Interviewer: The target is the REP-associated tyrosine transposase from Rhodobacterales.

Target sequence: MLARRSGASAPPPPKASNDFLTLPWFSEAMSNYIRPQIAGACVFFTVTLANRHSQLLTREIAALRAAVRRTKAERPFAIDAWVVLPDHMHCVWTLPDGDRDFSTRWSVIKARFSRAMPPTPRRPSHAARREHGIWQRRFWEHHLRSEADKTAAIRYCWINPVKHGLADRPEAWPYSSIHRDGPADWP

Starting minibinder: REISESEFEEILRGFRPFLRRYFRRHGRSPRVSAAEFFELLEQFLRELGIDYRYPPSDFYFRFFLRLA

Computed backbone of the complex, before any changes:
């Protein structure tokens, strides 16, 4: 069982002697632990572009950050983790008790991002539909029910660029909340 | 193709013994890099005859969550 830190700041990411994952569940007893429940609404998301060969999200990261920032100002939520790949992204959000409508938040973010993009010539008959044609219609969500699940989901966001072969180590991918305490623009 | 819930549970149950055999064979402690973790998972899926290139996008997240 990995111990959770409850300090005032997030722990630094595992170093690379190194980004190793210690696998505490090799003991069968650890697989039976009961995990404490999370009090708030915490959700993991995967949101994907329609074109899976696109690099649009990382190329236009400033527009994506602006769309999210504006939406957060209007409909608050906490971003616990966020990683942006060229054609999709993952994040962990904590939603406030008074407004847990993540579907509306995503709809607004997607629309704002799409409106910031140049018109695509690949759909001349649908030029006014660029904000509808950029994203897959559906997103995937998974509710996180314990602090251990939330911690695991945050770590998954960090290591995801390695899974995709985009980086050798989590910290080598620039568009990640693993850098939250570093450079000002994450993602 | 989609992986059924029973298939998911079978994969999950089998992965820990697979890793134990791997670490024993190579004389290693149970520590992996992020890259090694996904390489070993992909190797395990191939041994099961599962085409890892096309699992549902949520498979790797759900699998990782259950292992942590």
């Amino acid at each position: 069982m990995l111990a959770r830190r409850s300090g005032a700041s997030a722990p630094p990411p595992p170093k690379a002697s190194n980004d190793f994952l210690t696998l505490p569940w090799f003991s069968e007893a650890m697989s039976n632990y009961i995990r404490p429940q999370i009090a708030g609404a915490c959700v993991f998301f995967t949101v994907t572009l329609a074109n899976r060969h696109s690099q649009l999200l990382t190329r236009e990261i400033a527009a994506l950050r602006a769309a999210v920032r504006r939406t957060k100002a209007e409909r608050p939520f906490a971003i616990d983790a966020w990683v942006v790949l060229p054609d999709h992204m993952h994040c962990v959000w904590t939603l406030p008790d008074g407004d847990r409508d993540f579907s509306t938040r995503w709809s607004v973010i997607k629309a704002r991002f799409s409106r910031a993009m140049p018109p695509t010539p690949r759909r001349p008959s649908h030029a006014a539909r660029r904000e509808h044609g950029i994203w897959q219609r559906r997103f995937w969500e998974h509710h996180l029910r314990s602090e251990a699940d939330k911690t695991a989901a945050i770590r998954y966001c960090w290591i995801n660029p390695v899974k995709h072969g985009l980086a050798d180590r989590p910290e080598a991918w620039p568009y990640s909340s693993i850098h939250r305490d570093g450079p000002a623009d994450w993602p | 193709r989609e992986i059924s819930e029973s298939e998911f549970e079978e994969i999950l149950r089998g992965f820990r013994p697979f890793l134990r055999r791997y670490f024993r064979r190579h004389g290693r402690s149970p520590r992996v890099s992020a890259a090694e973790f996904f390489e070993l998972l992909e190797q395990f899926l191939r041994e099961l005859g599962i085409d890892y290139r096309y699992p549902p996008s949520d498979f790797y997240f759900r699998f990782f969550l259950r292992l942590a």

Designer: All structures and binding effects here come from computer predictions, not measurements.

Interviewer: What does R16E+Y52E do to the starting design, our first reference?

Designer: Computed binding goes down sharply. Binder R16 rests against target W25, while Y52 has no consistent partner, and the variant cannot be placed reliably on the target. Glutamate may suit the tryptophan ring less well than a long, positive arginine, but either substitution could be responsible.

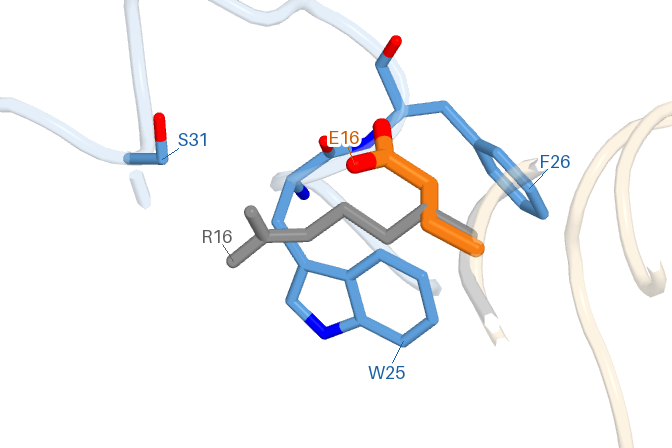
R16E overlaid on the reference pose near target W25, F26 and S31, with the old side chain gray, the new one orange and target residues blue. Dashes in these pictures mark polar contacts in a single prediction; the text follows the consensus of the predictions, so the two can differ.

Interviewer: How about F37K+F38E, in the binder's second helix?

Designer: That variant is predicted to bind far more weakly. F37 lies against target L21, and F38 against target I159 and K163. With both rings replaced by charges, no dependable binding position emerges, probably because these contacts need nonpolar surface.

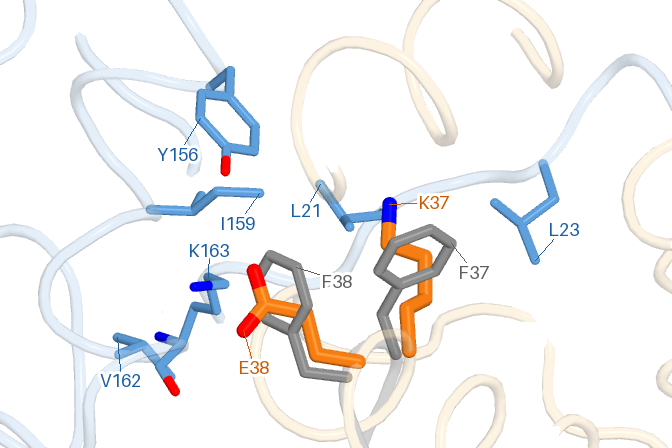
F37K+F38E overlaid on the reference pose near target L21, I159, V162 and K163.

Interviewer: And R16E+F64H?

Designer: Computed binding falls steeply. Besides changing the partner of target W25, this alters third-helix F64, which nestles among target A152, R155, Y156 and I159. Histidine may be too small and polar for that patch, though the new contacts are uncertain and its effect isn't separated from that of R16E.

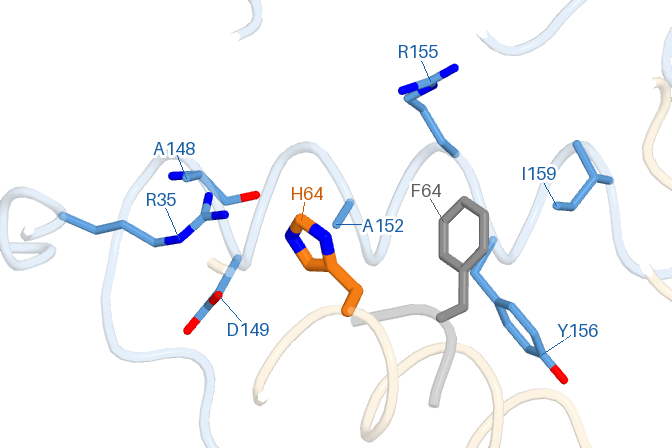
F64H superimposed on the reference pose beside target A152, R155, Y156 and I159.

Interviewer: What happens with E36D+F61G?

Designer: Predicted binding is much weaker, with no trustworthy pose. Binder E36 makes no steady contact, but F61, in the third helix, sits among target F44, W140, H142, A153 and Y156. Glycine would leave that largely aromatic pocket empty and could loosen the helix, making it the likelier cause.

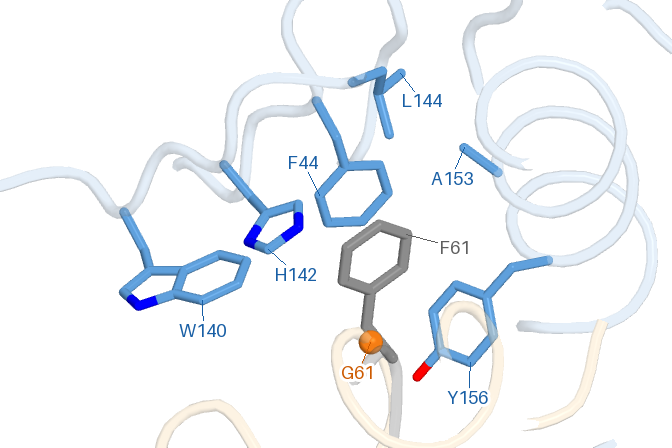
F61G laid onto the reference pose among target F44, W140, H142 and Y156.

Interviewer: What about R62I alone?

Designer: Computed binding is essentially unchanged, so the substitution isn't kept. Third-helix R62 leans on target W140, and isoleucine keeps that contact while adding target H142. This suggests the positive charge is dispensable, and that an extra contact need not bring a gain.

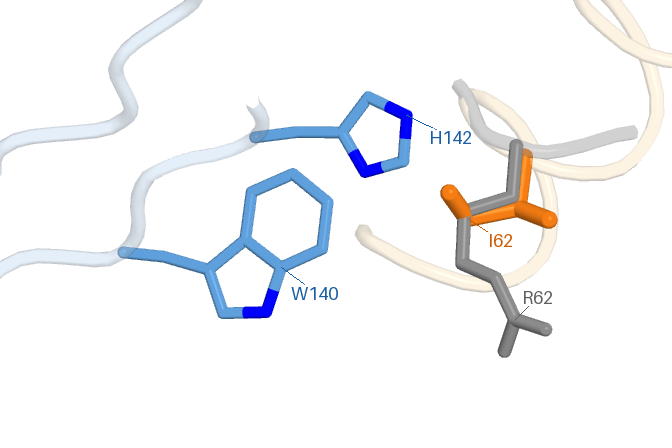
R62I beside target W140 and H142.

Interviewer: How does E36K+F38D fare?

Designer: It is predicted to bind much more weakly, and its placement is unclear. E36 has no regular contact to lose, whereas F38 covers target I159 and K163. Aspartate might seem a natural partner for lysine, but the ring plausibly uses the lysine's hydrocarbon stem, which a short acid would cover poorly.

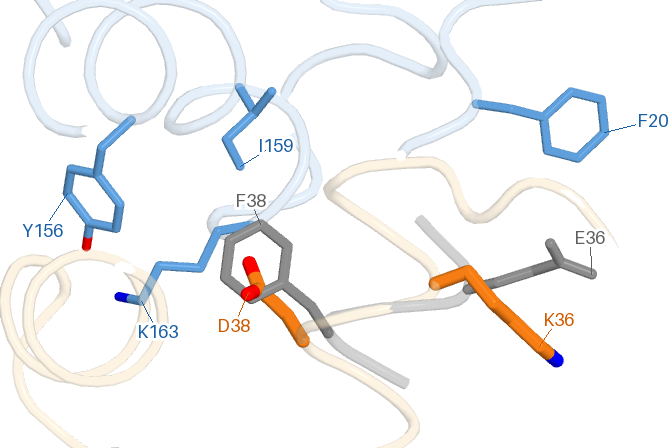
E36K+F38D overlaid on the reference pose near target F20, Y156, I159 and K163.

Interviewer: And L65Q+L67A, near the end of the third helix?

Designer: Computed binding drops a long way. L65 contacts target H142 and D149, while L67 touches target W25 and hydrogen-bonds to it through the binder backbone. The variant has no reliable pose. Making one leucine polar and trimming the other probably removes useful packing, in unknown shares.

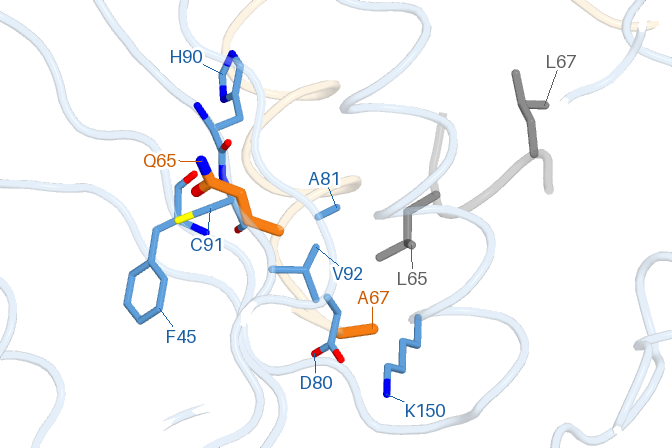
L65Q+L67A laid onto the reference pose, with target F45, H90, V92 and K150.

Interviewer: What does R20I+F61M give?

Designer: Far weaker predicted binding. In the reference, R20 on the first helix meets target F26, and F61 fills the aromatic pocket. Methionine is nonpolar but may be a poor stand-in for a flat ring. The new pose is too uncertain to show that, and R20I could contribute.

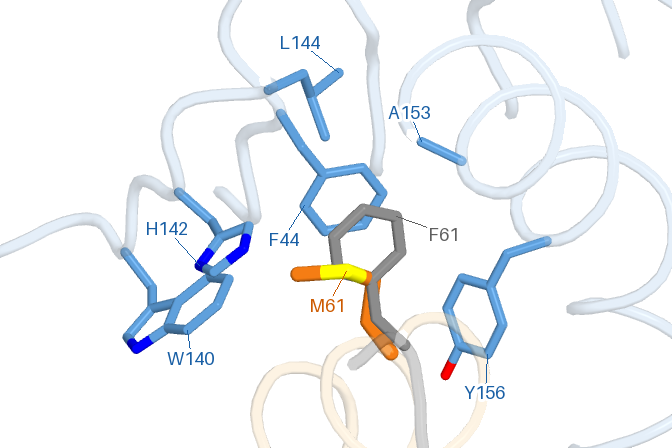
F61M among target F44, W140, H142 and Y156.

Interviewer: How about D58W+A68F?

Designer: Computed binding stays about level, and the starting design remains the reference. Binder position 58 touches target W140 either way. At the binder's tip, F68 trades alanine's contact with target A152 and backbone hydrogen bond to target R35 for packing against target L21, T22 and L23. Binder R20 also gains packing and a hydrogen bond with target W25. The gains and losses may cancel.

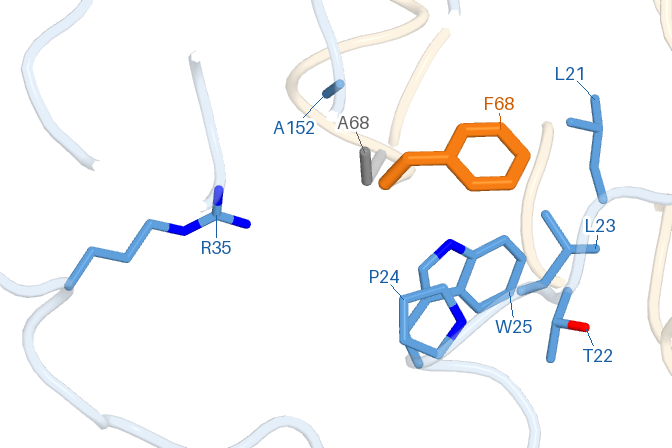
A68F with target L21, T22, L23, R35 and A152.

Interviewer: What comes of A35R+F37Y, in the second helix?

Designer: Computed binding goes up, and this becomes the reference. Y37 keeps a ring against target L21. Binder A35 only grazes target V162, and arginine also brushes target D168, where opposite charges could help. Elsewhere, binder A34 picks up target P170, while binder R20 loses target F26. Neither substitution can take the credit alone.

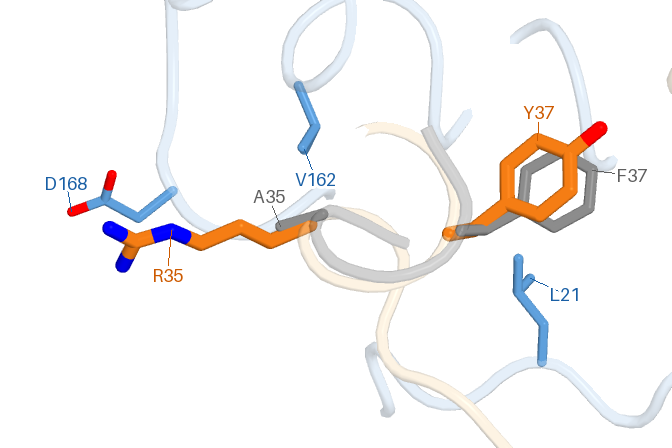
A35R+F37Y near target L21, V162 and D168.

Interviewer: And R20A+D58E on that reference?

Designer: It is predicted to bind more tightly, so both are carried forward. R20 only skims target W25 at this stage, whereas the small alanine settles against target F26. Third-helix E58 retains the contact with target W140, and binder S33 gains one with target D19. Less bulk at 20 or longer reach at 58 might improve the fit.

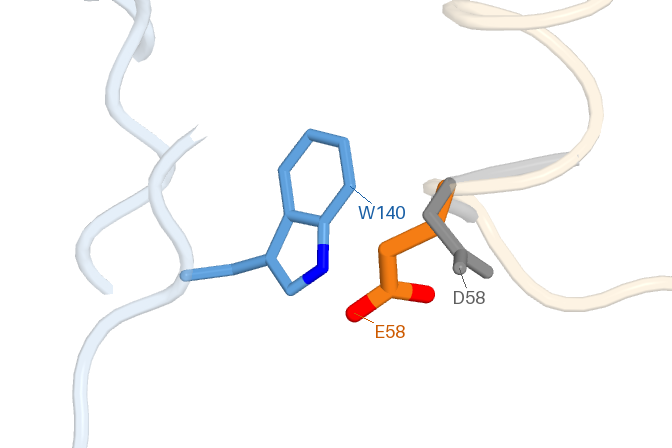
D58E beside target W140.

Interviewer: What does Y60F do?

Designer: Computed binding rises, making this the new reference. Y60, in the third helix, touches target Y156 and K163, while phenylalanine keeps only K163. Removing the hydroxyl alone produces the gain, though the contacts don't explain why. Perhaps it avoids partly burying a polar group.

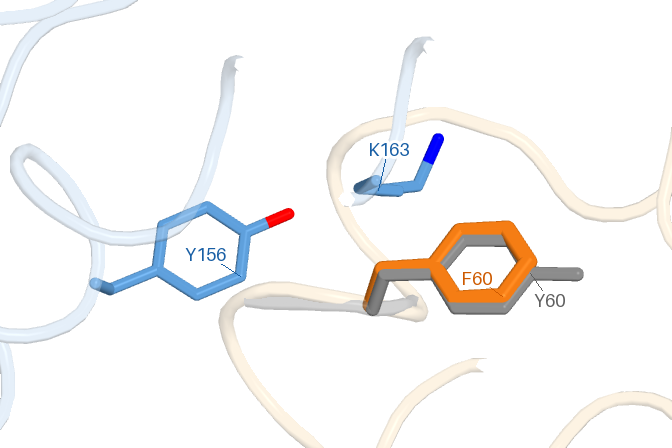
Y60F next to target Y156 and K163.

Interviewer: How does the trial of F64L+L67I turn out?

Designer: Predicted binding weakens greatly, and the binder shifts position. F64 in this reference reaches target L21, A152, R155, Y156 and I159, but leucine meets only F26 and Y156. Position 67 leaves target W25 and scarcely reaches F26. Binder F23, A34 and L65 also lose target L23, P170 and A153, respectively. Both substitutions are nonpolar, so shape appears to matter too.

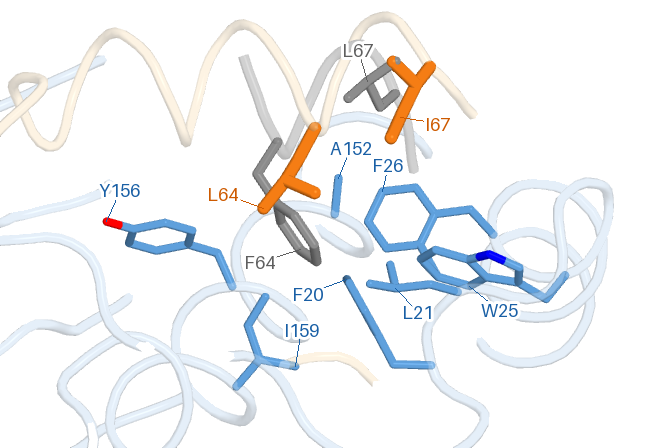
F64L+L67I with target W25, F26, A152, Y156 and I159.

Interviewer: What about F38N+F61Y?

Designer: Computed binding goes down heavily, leaving no convincing pose. Asparagine replaces a ring lying on target I159, V162 and K163, while tyrosine adds a hydroxyl at the pocket around target F44 and W140. Lost packing, a crowded pocket or both could explain it.

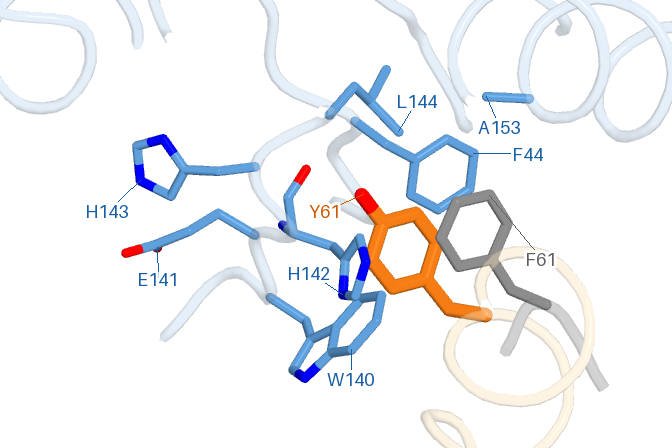
F61Y superimposed on the reference pose among target F44, W140, H142 and A153.

Interviewer: And F64Q by itself?

Designer: It is predicted to bind far more weakly. Glutamine hydrogen-bonds to the backbone of target A152 and still touches Y156, but loses the ring's packing against target L21, A152, R155 and I159. This trial isolates position 64, where a hydrogen bond apparently cannot replace broad nonpolar contact.

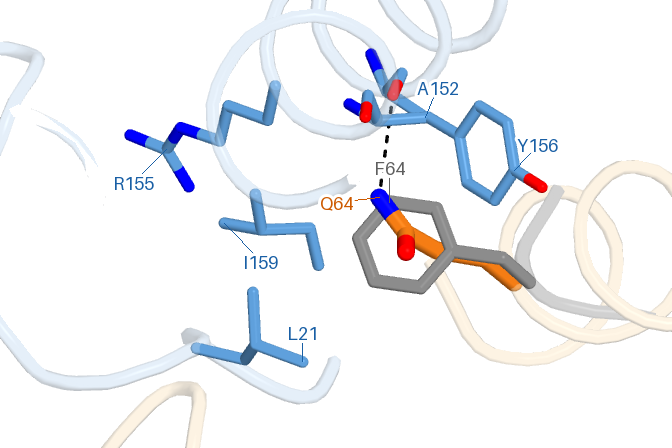
F64Q among target L21, A152, R155, Y156 and I159.

Interviewer: Which design comes out best overall?

Designer: The one carrying R20A+A35R+F37Y+D58E+Y60F. Its computed binding is far above the start's, and its interface is confidently predicted.

Final sequence: REISESEFEEILRGFRPFLARYFRRHGRSPRVSAREYFELLEQFLRELGIDYRYPPSEFFFRFFLRLA

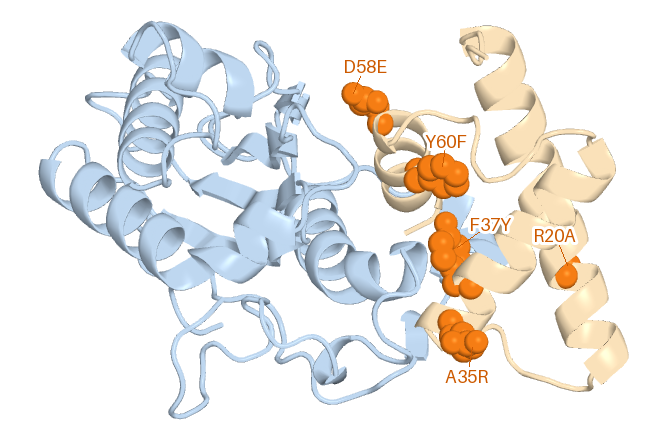
The whole final complex, with the target pale blue, the binder pale orange and side chains that differ from the start as orange spheres.

Interviewer: So what does this target want from a binder?

Designer: The predictions favor a core of phenylalanines: F61 in the pocket lined by target F44, W140, H142 and Y156, F64 against target L21 and the helix from A152 to I159, and F38 on target I159, V162 and K163. The evidence is cleanest for F64, since the others change only in pairs.

Around that core, the modelled binder has R16, L19 and L67 on target W25, L65 on target A152 and A153, and backbone hydrogen bonds from V32 and A34 to target L21 and D19. Phenylalanine is favored over tyrosine at 60. Alanine at 20 with glutamate at 58 helps as a pair, as does tyrosine at 37 with arginine at 35, which forms a salt bridge to target D168 in the final model. Position 62 accepts arginine or isoleucine.

The predictions argue against shrinking the core rings or making them polar or charged, and even mild-looking swaps there deserve caution. They favor keeping that core intact and adjusting the residues around its edge.